# Nanobody variants against a Paenibacillus acyl carrier protein

Target: MELSKENIKQLISNVIEVTGEEGADTPLVIGDDVPLDTLGLDSMSFIRLILAIEQAFGIEFADEALMMENFETVNKIVEHVAKVTMVQPSP

Starting nanobody (both chains numbered sequentially): QVQLQESGGGLVQAGGSLRLSCAASGSTPRLWIMGWYRQAPGKQRELVAHSILRLMTKYADSVKGRFTISRDNAKNTVYLQMNSLKPEDTAVYYCNAQTFTARGIEGSYWGQGTQVTVSS

All structures and binding outcomes here were predicted by computation, and none was measured.

## Variant 1

With tryptophan in place of both Arg30 and Arg54, and tyrosine in place of Phe100, the nanobody ranked worse than the starting template. Arg30, in CDR1, had formed a salt bridge with target Glu54 and a hydrogen bond to the target's Phe61 backbone. The variant could not be placed reliably, but losing that positive charge was a plausible cost.

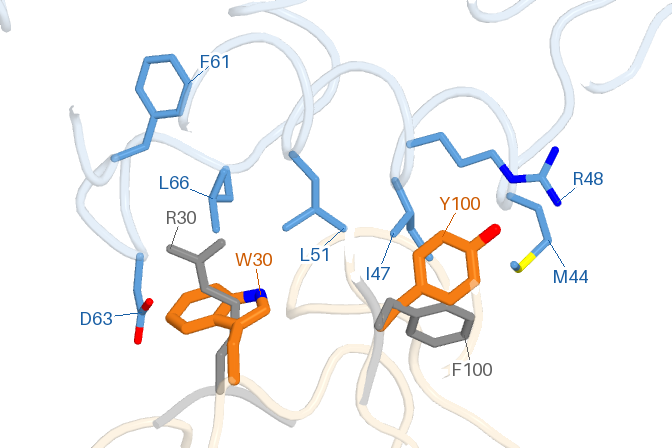
Tryptophan at 30 and tyrosine at 100, overlaid on the template's pose near target Met44, Ile47, Phe61 and Leu66 (old side chains gray, new orange, target blue). The close-ups each come from a single predicted structure, whose polar contacts are dashed; some don't hold up in repeat predictions, and the text doesn't count them.

## Variant 2

Valine in place of Leu53 and serine in place of Arg103 were predicted to improve binding, and this became the template. Valine kept the CDR2 contact with target Leu66, while neither residue at 103 made steady contact. Elsewhere, binder Arg30, Trp32 and Ile33 gained contacts with target Glu60, Leu66 and Ile47, respectively, suggesting that CDR1 had settled more closely.

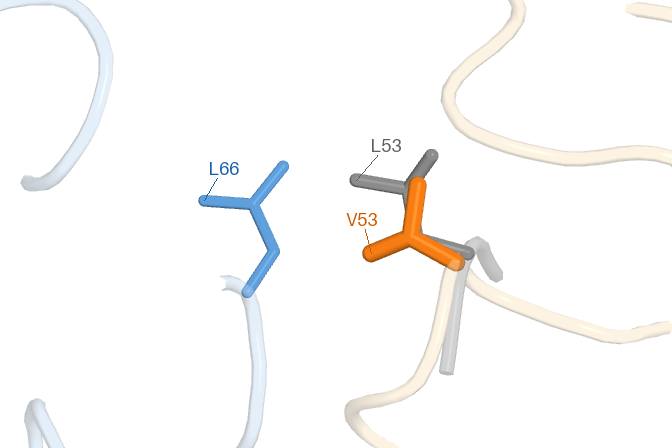
Valine in place of Leu53, beside target Leu66.

## Variant 3

Phenylalanine in place of Arg54, methionine in place of Ala102 and aspartate in place of Gly104 lowered predicted affinity. The new ring reached the target's hydrophobic Phe46, Ile50 and Leu66, but binder Leu55 lost the latter two. The neighbors may have competed for one patch.

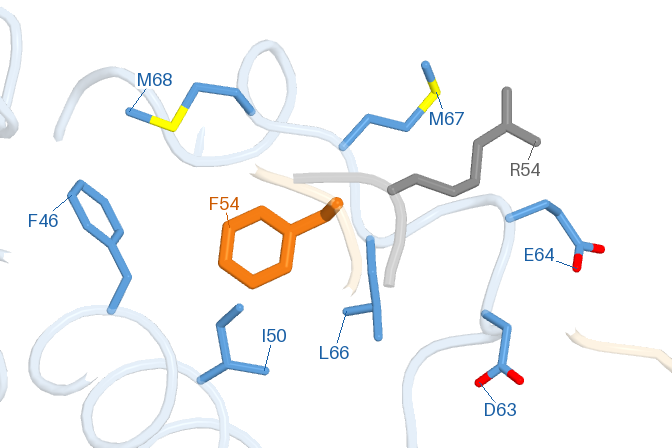
Phenylalanine in place of Arg54, with target Phe46, Ile50, Leu66 and Met67.

## Variant 4

A variant with isoleucine in place of Trp32 and phenylalanine in place of Thr101 ranked worse. Trp32 had covered target Ile47, Ile50, Leu51 and Leu66, whereas Thr101 had only grazed Leu51. Isoleucine may have been too small for that surface, though no dependable pose emerged.

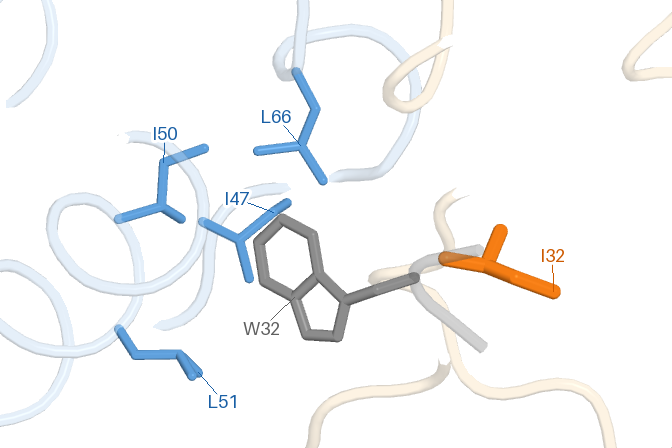
Isoleucine in place of Trp32, with target Ile47, Ile50, Leu51 and Leu66.

## Variant 5

Valine in place of Pro29 and leucine in place of Val53 left predicted affinity about the same, so the template stayed. Position 29 made no lasting contact, and either aliphatic residue at 53 rested against target Leu66. This cautioned against crediting valine alone for variant 2.

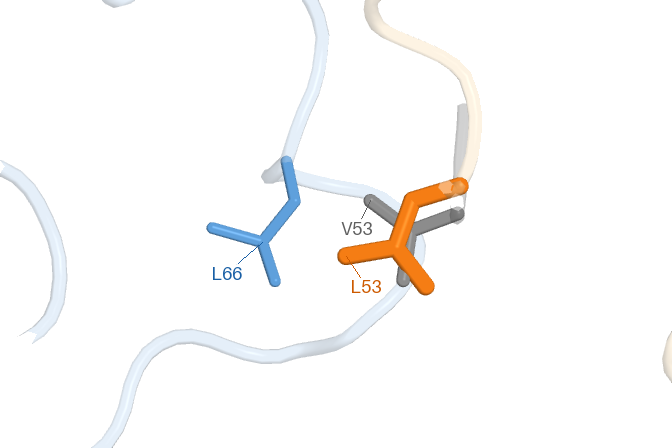
Leucine in place of Val53, beside target Leu66.

## Variant 6

Leucine in place of Arg30, glutamate in place of Leu55 and isoleucine in place of Phe100 were predicted to impair binding severely. Arg30 had paired with the target's acidic Glu54, Glu60 and Asp63, and Leu55 had nestled among target Ile50, Leu66, Met67 and Met68. The new geometry was uncertain, but the changes probably removed a useful charge and put another against a greasy surface.

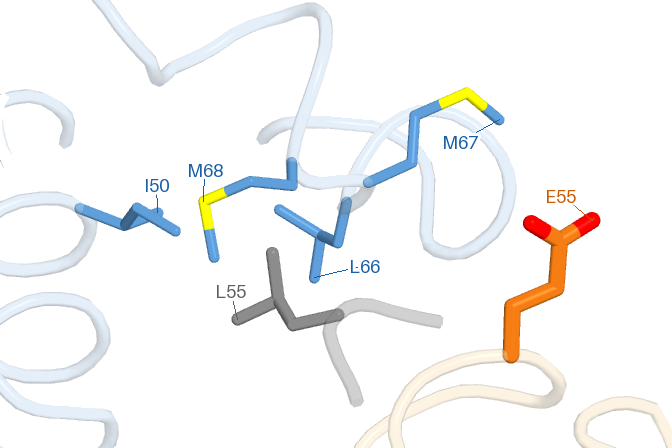
Glutamate in place of Leu55, overlaid on the template's pose near target Ile50, Leu66, Met67 and Met68.

## Variant 7

With methionine in place of Leu55 and isoleucine in place of Phe100, the nanobody was expected to be a weaker binder. Phe100, in CDR3, had lain against Met44 and Ile47 on a target helix. Both replacements were hydrophobic, so shape presumably mattered too, although the modelled complex was too uncertain to show how.

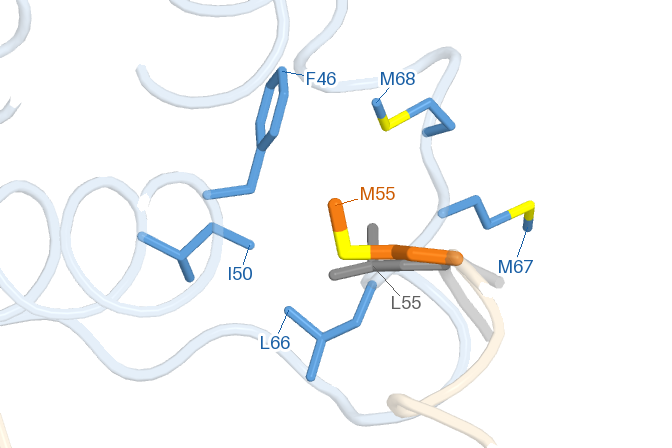
Methionine in place of Leu55, with target Phe46, Ile50, Leu66, Met67 and Met68.

## Variant 8

Serine in place of Arg30, leucine in place of Ile52 and threonine in place of Val53 together ranked far worse. No trustworthy pose resulted. Serine could not reproduce arginine's salt bridges, and the other changes may have disturbed packing against target Ile47 and Leu66.

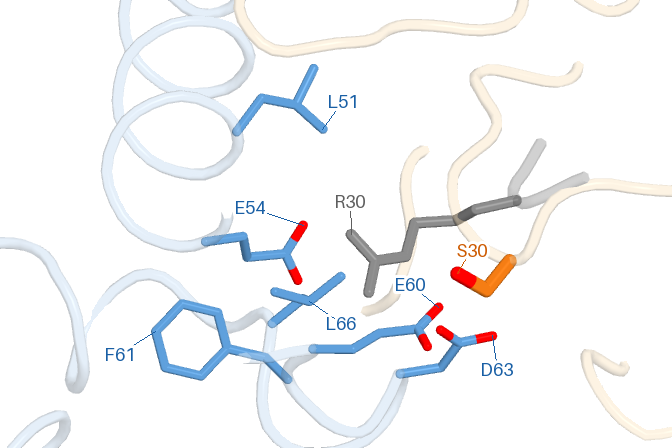
Serine in place of Arg30, overlaid on the template's pose near target Glu54, Glu60, Phe61 and Asp63.

## Variant 9

For serine in place of Leu55 and leucine in place of Phe100, predicted affinity was lower. Serine kept target Met67 and hydrogen-bonded to the Met68 backbone, but gave up Ile50 and Leu66. Leu100 still reached target Met44 and Ile47, so lost CDR2 packing seemed the likelier cause.

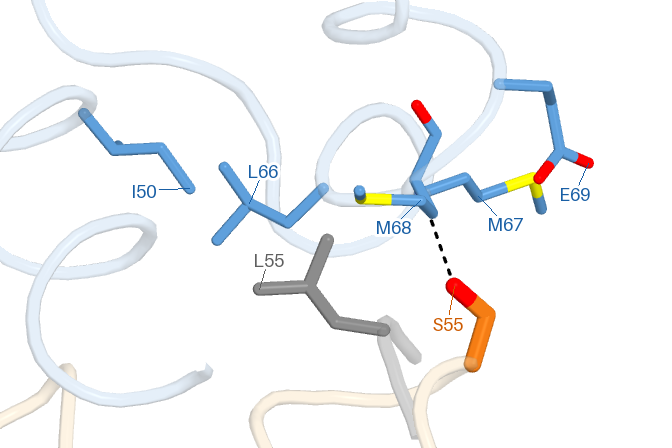
Serine in place of Leu55, with target Ile50, Leu66, Met67 and Met68.

## Variant 10

With serine in place of Thr28 and methionine in place of Ile105, the design ranked better and became the template. Neither position engaged the target steadily before or after, and binder Arg30 lost its salt bridge to target Glu60. The contacts did not explain the gain.

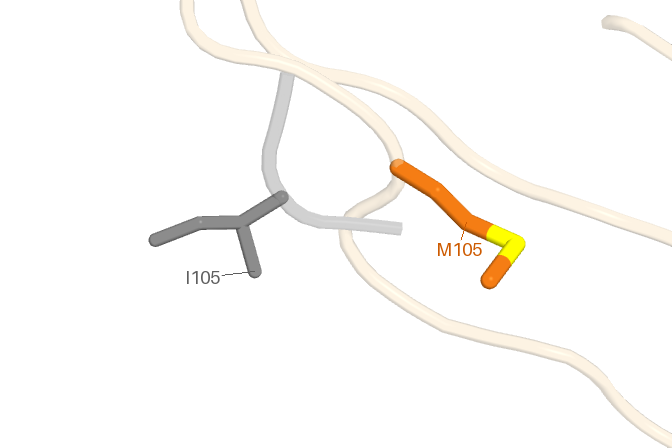
Methionine in place of Ile105, with the earlier binder overlaid on the variant's pose and no target residue close enough to draw.

## Variant 11

Leucine in place of Trp32 and glutamine in place of Leu55 made predicted affinity much lower. Both original residues had touched target Ile50 and Leu66. Shrinking one and making the other polar may have undermined that shared packing, but the variant's placement was unreliable.

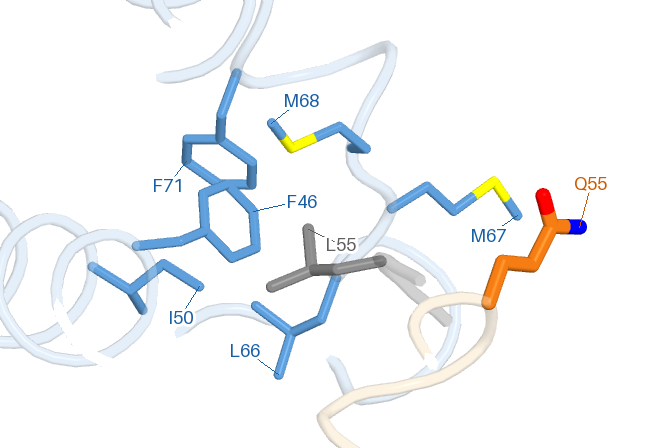
Glutamine in place of Leu55, with target Phe46, Ile50, Leu66, Met67 and Met68.

## Variant 12

Isoleucine in place of Val53 and glycine in place of Arg54 were predicted to impair binding. Isoleucine added target Asp63, but glycine lost arginine's packing against target Glu64 and Met67. Binder positions 54 and 55 also lost their backbone hydrogen bonds to target Leu66, perhaps because glycine loosened the loop.

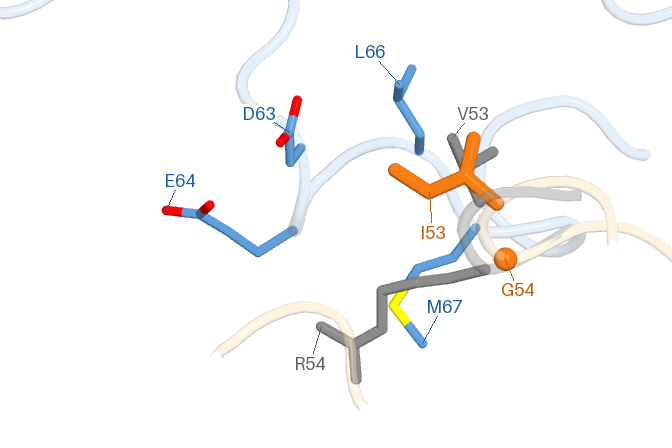
Isoleucine at 53 and glycine at 54, with target Asp63, Glu64, Leu66 and Met67.

## Variant 13

With isoleucine in place of Pro29, leucine in place of Arg54 and valine in place of Ala102, the nanobody was expected to be a much stronger binder and became the template. Valine kept alanine's contact with target Leu51, added Ala52 and hydrogen-bonded through its backbone to target Arg48, plausibly fitting the helix better. Leu54 lay against target Asp63 and Glu64, while Ile29 made no steady contact.

CDR1 also shifted: Arg30 regained target Glu60, Leu31 picked up target Ile50, and Trp32 left target Ile47 and Ile50. No single change could be credited.

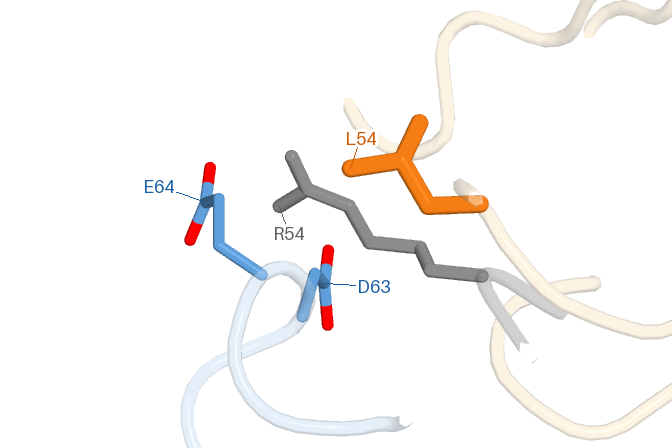
Leucine in place of Arg54 near target Asp63 and Glu64, with the earlier binder overlaid on the variant's pose.

## Variant 14

Glycine in place of Arg30, paired with aspartate in place of Gly104, ranked far worse. Gly104 had merely brushed target Arg48, whereas Arg30 had bridged target Glu54, Glu60 and Asp63. Losing arginine was the likelier explanation, though there was no reliable pose to check.

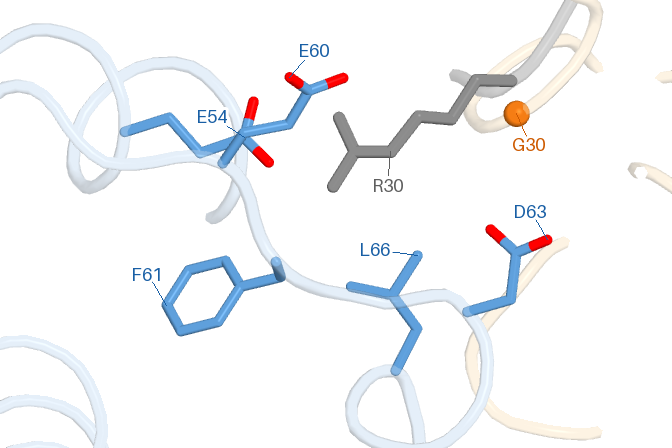
Glycine in place of Arg30, with target Glu54, Glu60, Phe61 and Asp63.

## Variant 15

Methionine in place of Leu54, leucine in place of Phe100 and isoleucine in place of Val102 sharply lowered predicted affinity. Met54 lost target Glu64, while Leu100 kept phenylalanine's partners. Ile102 only skimmed target Leu51 and Gln55 and lacked valine's hydrogen bond, suggesting that it fitted the helix less well.

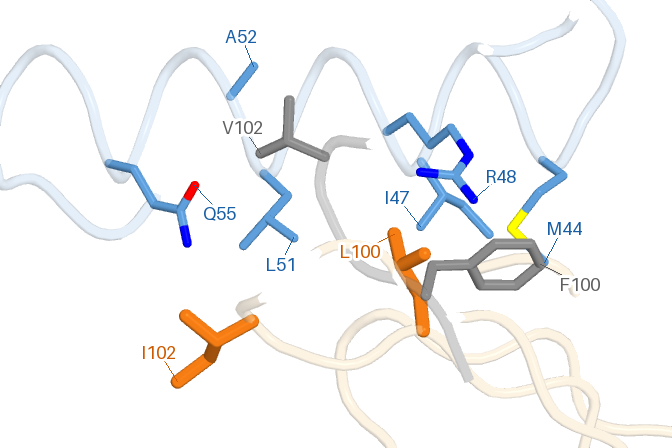
Leucine at 100 and isoleucine at 102, with target Met44, Ile47, Arg48, Leu51 and Ala52.

## Variant 16

With glutamine in place of Ile52, arginine in place of Met56 and leucine in place of Ser103, a much weaker binder was expected. Gln52 hydrogen-bonded to target Ser43 but lost Ile47, and Arg56 abandoned methionine's contacts with target Phe46 and Met67. Position 103 remained peripheral. Polar side chains apparently could not replace the hydrophobic packing of CDR2.

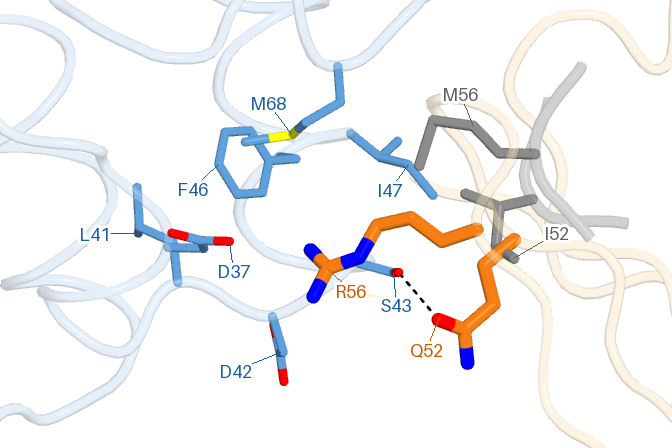
Glutamine at 52 and arginine at 56, with target Asp37, Ser43, Phe46 and Ile47.

## What the predictions favor

Variant 13 was the best design and ranked far better than the start. It carried Ser28, Ile29, Val53, Leu54, Val102, Ser103 and Met105.

Final sequence: QVQLQESGGGLVQAGGSLRLSCAASGSSIRLWIMGWYRQAPGKQRELVAHSIVLLMTKYADSVKGRFTISRDNAKNTVYLQMNSLKPEDTAVYYCNAQTFTVSGMEGSYWGQGTQVTVSS

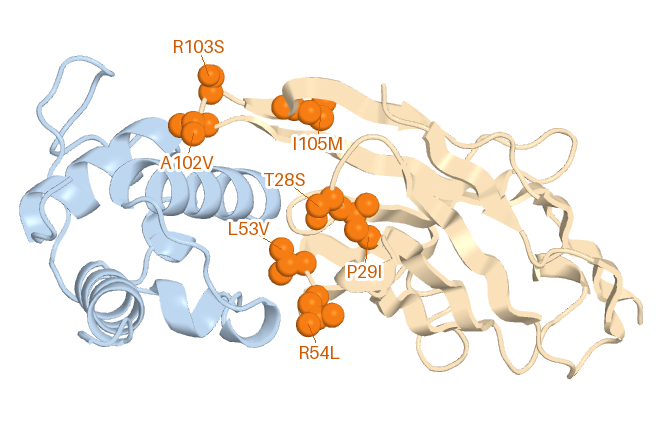
The final complex, with the target pale blue, the nanobody pale orange and changed side chains as orange spheres.

Every variant combined changes, so preferences at single positions are inferences. The predictions favored arginine at binder position 30, facing the target's acidic Glu54, Glu60 and Asp63. Most other favored side chains were hydrophobic. Binder Leu31, Ile33, Ile52, the aromatic Phe100 and the compact Val102 covered the target helix from Ser43 to Ala52. Binder Val53, Leu54, Leu55 and Met56 followed the target's stretch from Asp63 to Met67.

The predictions argued against removing the charge of binder Arg30, placing polar residues at 52, 55 or 56, using glycine or large aromatics at 54, and replacing Phe100. Shrinking Trp32 was also disfavored in the templates where it covered the helix. Even conservative hydrophobic swaps appeared in worse-ranked variants, so this target seemed to reward shape as well as hydrophobicity.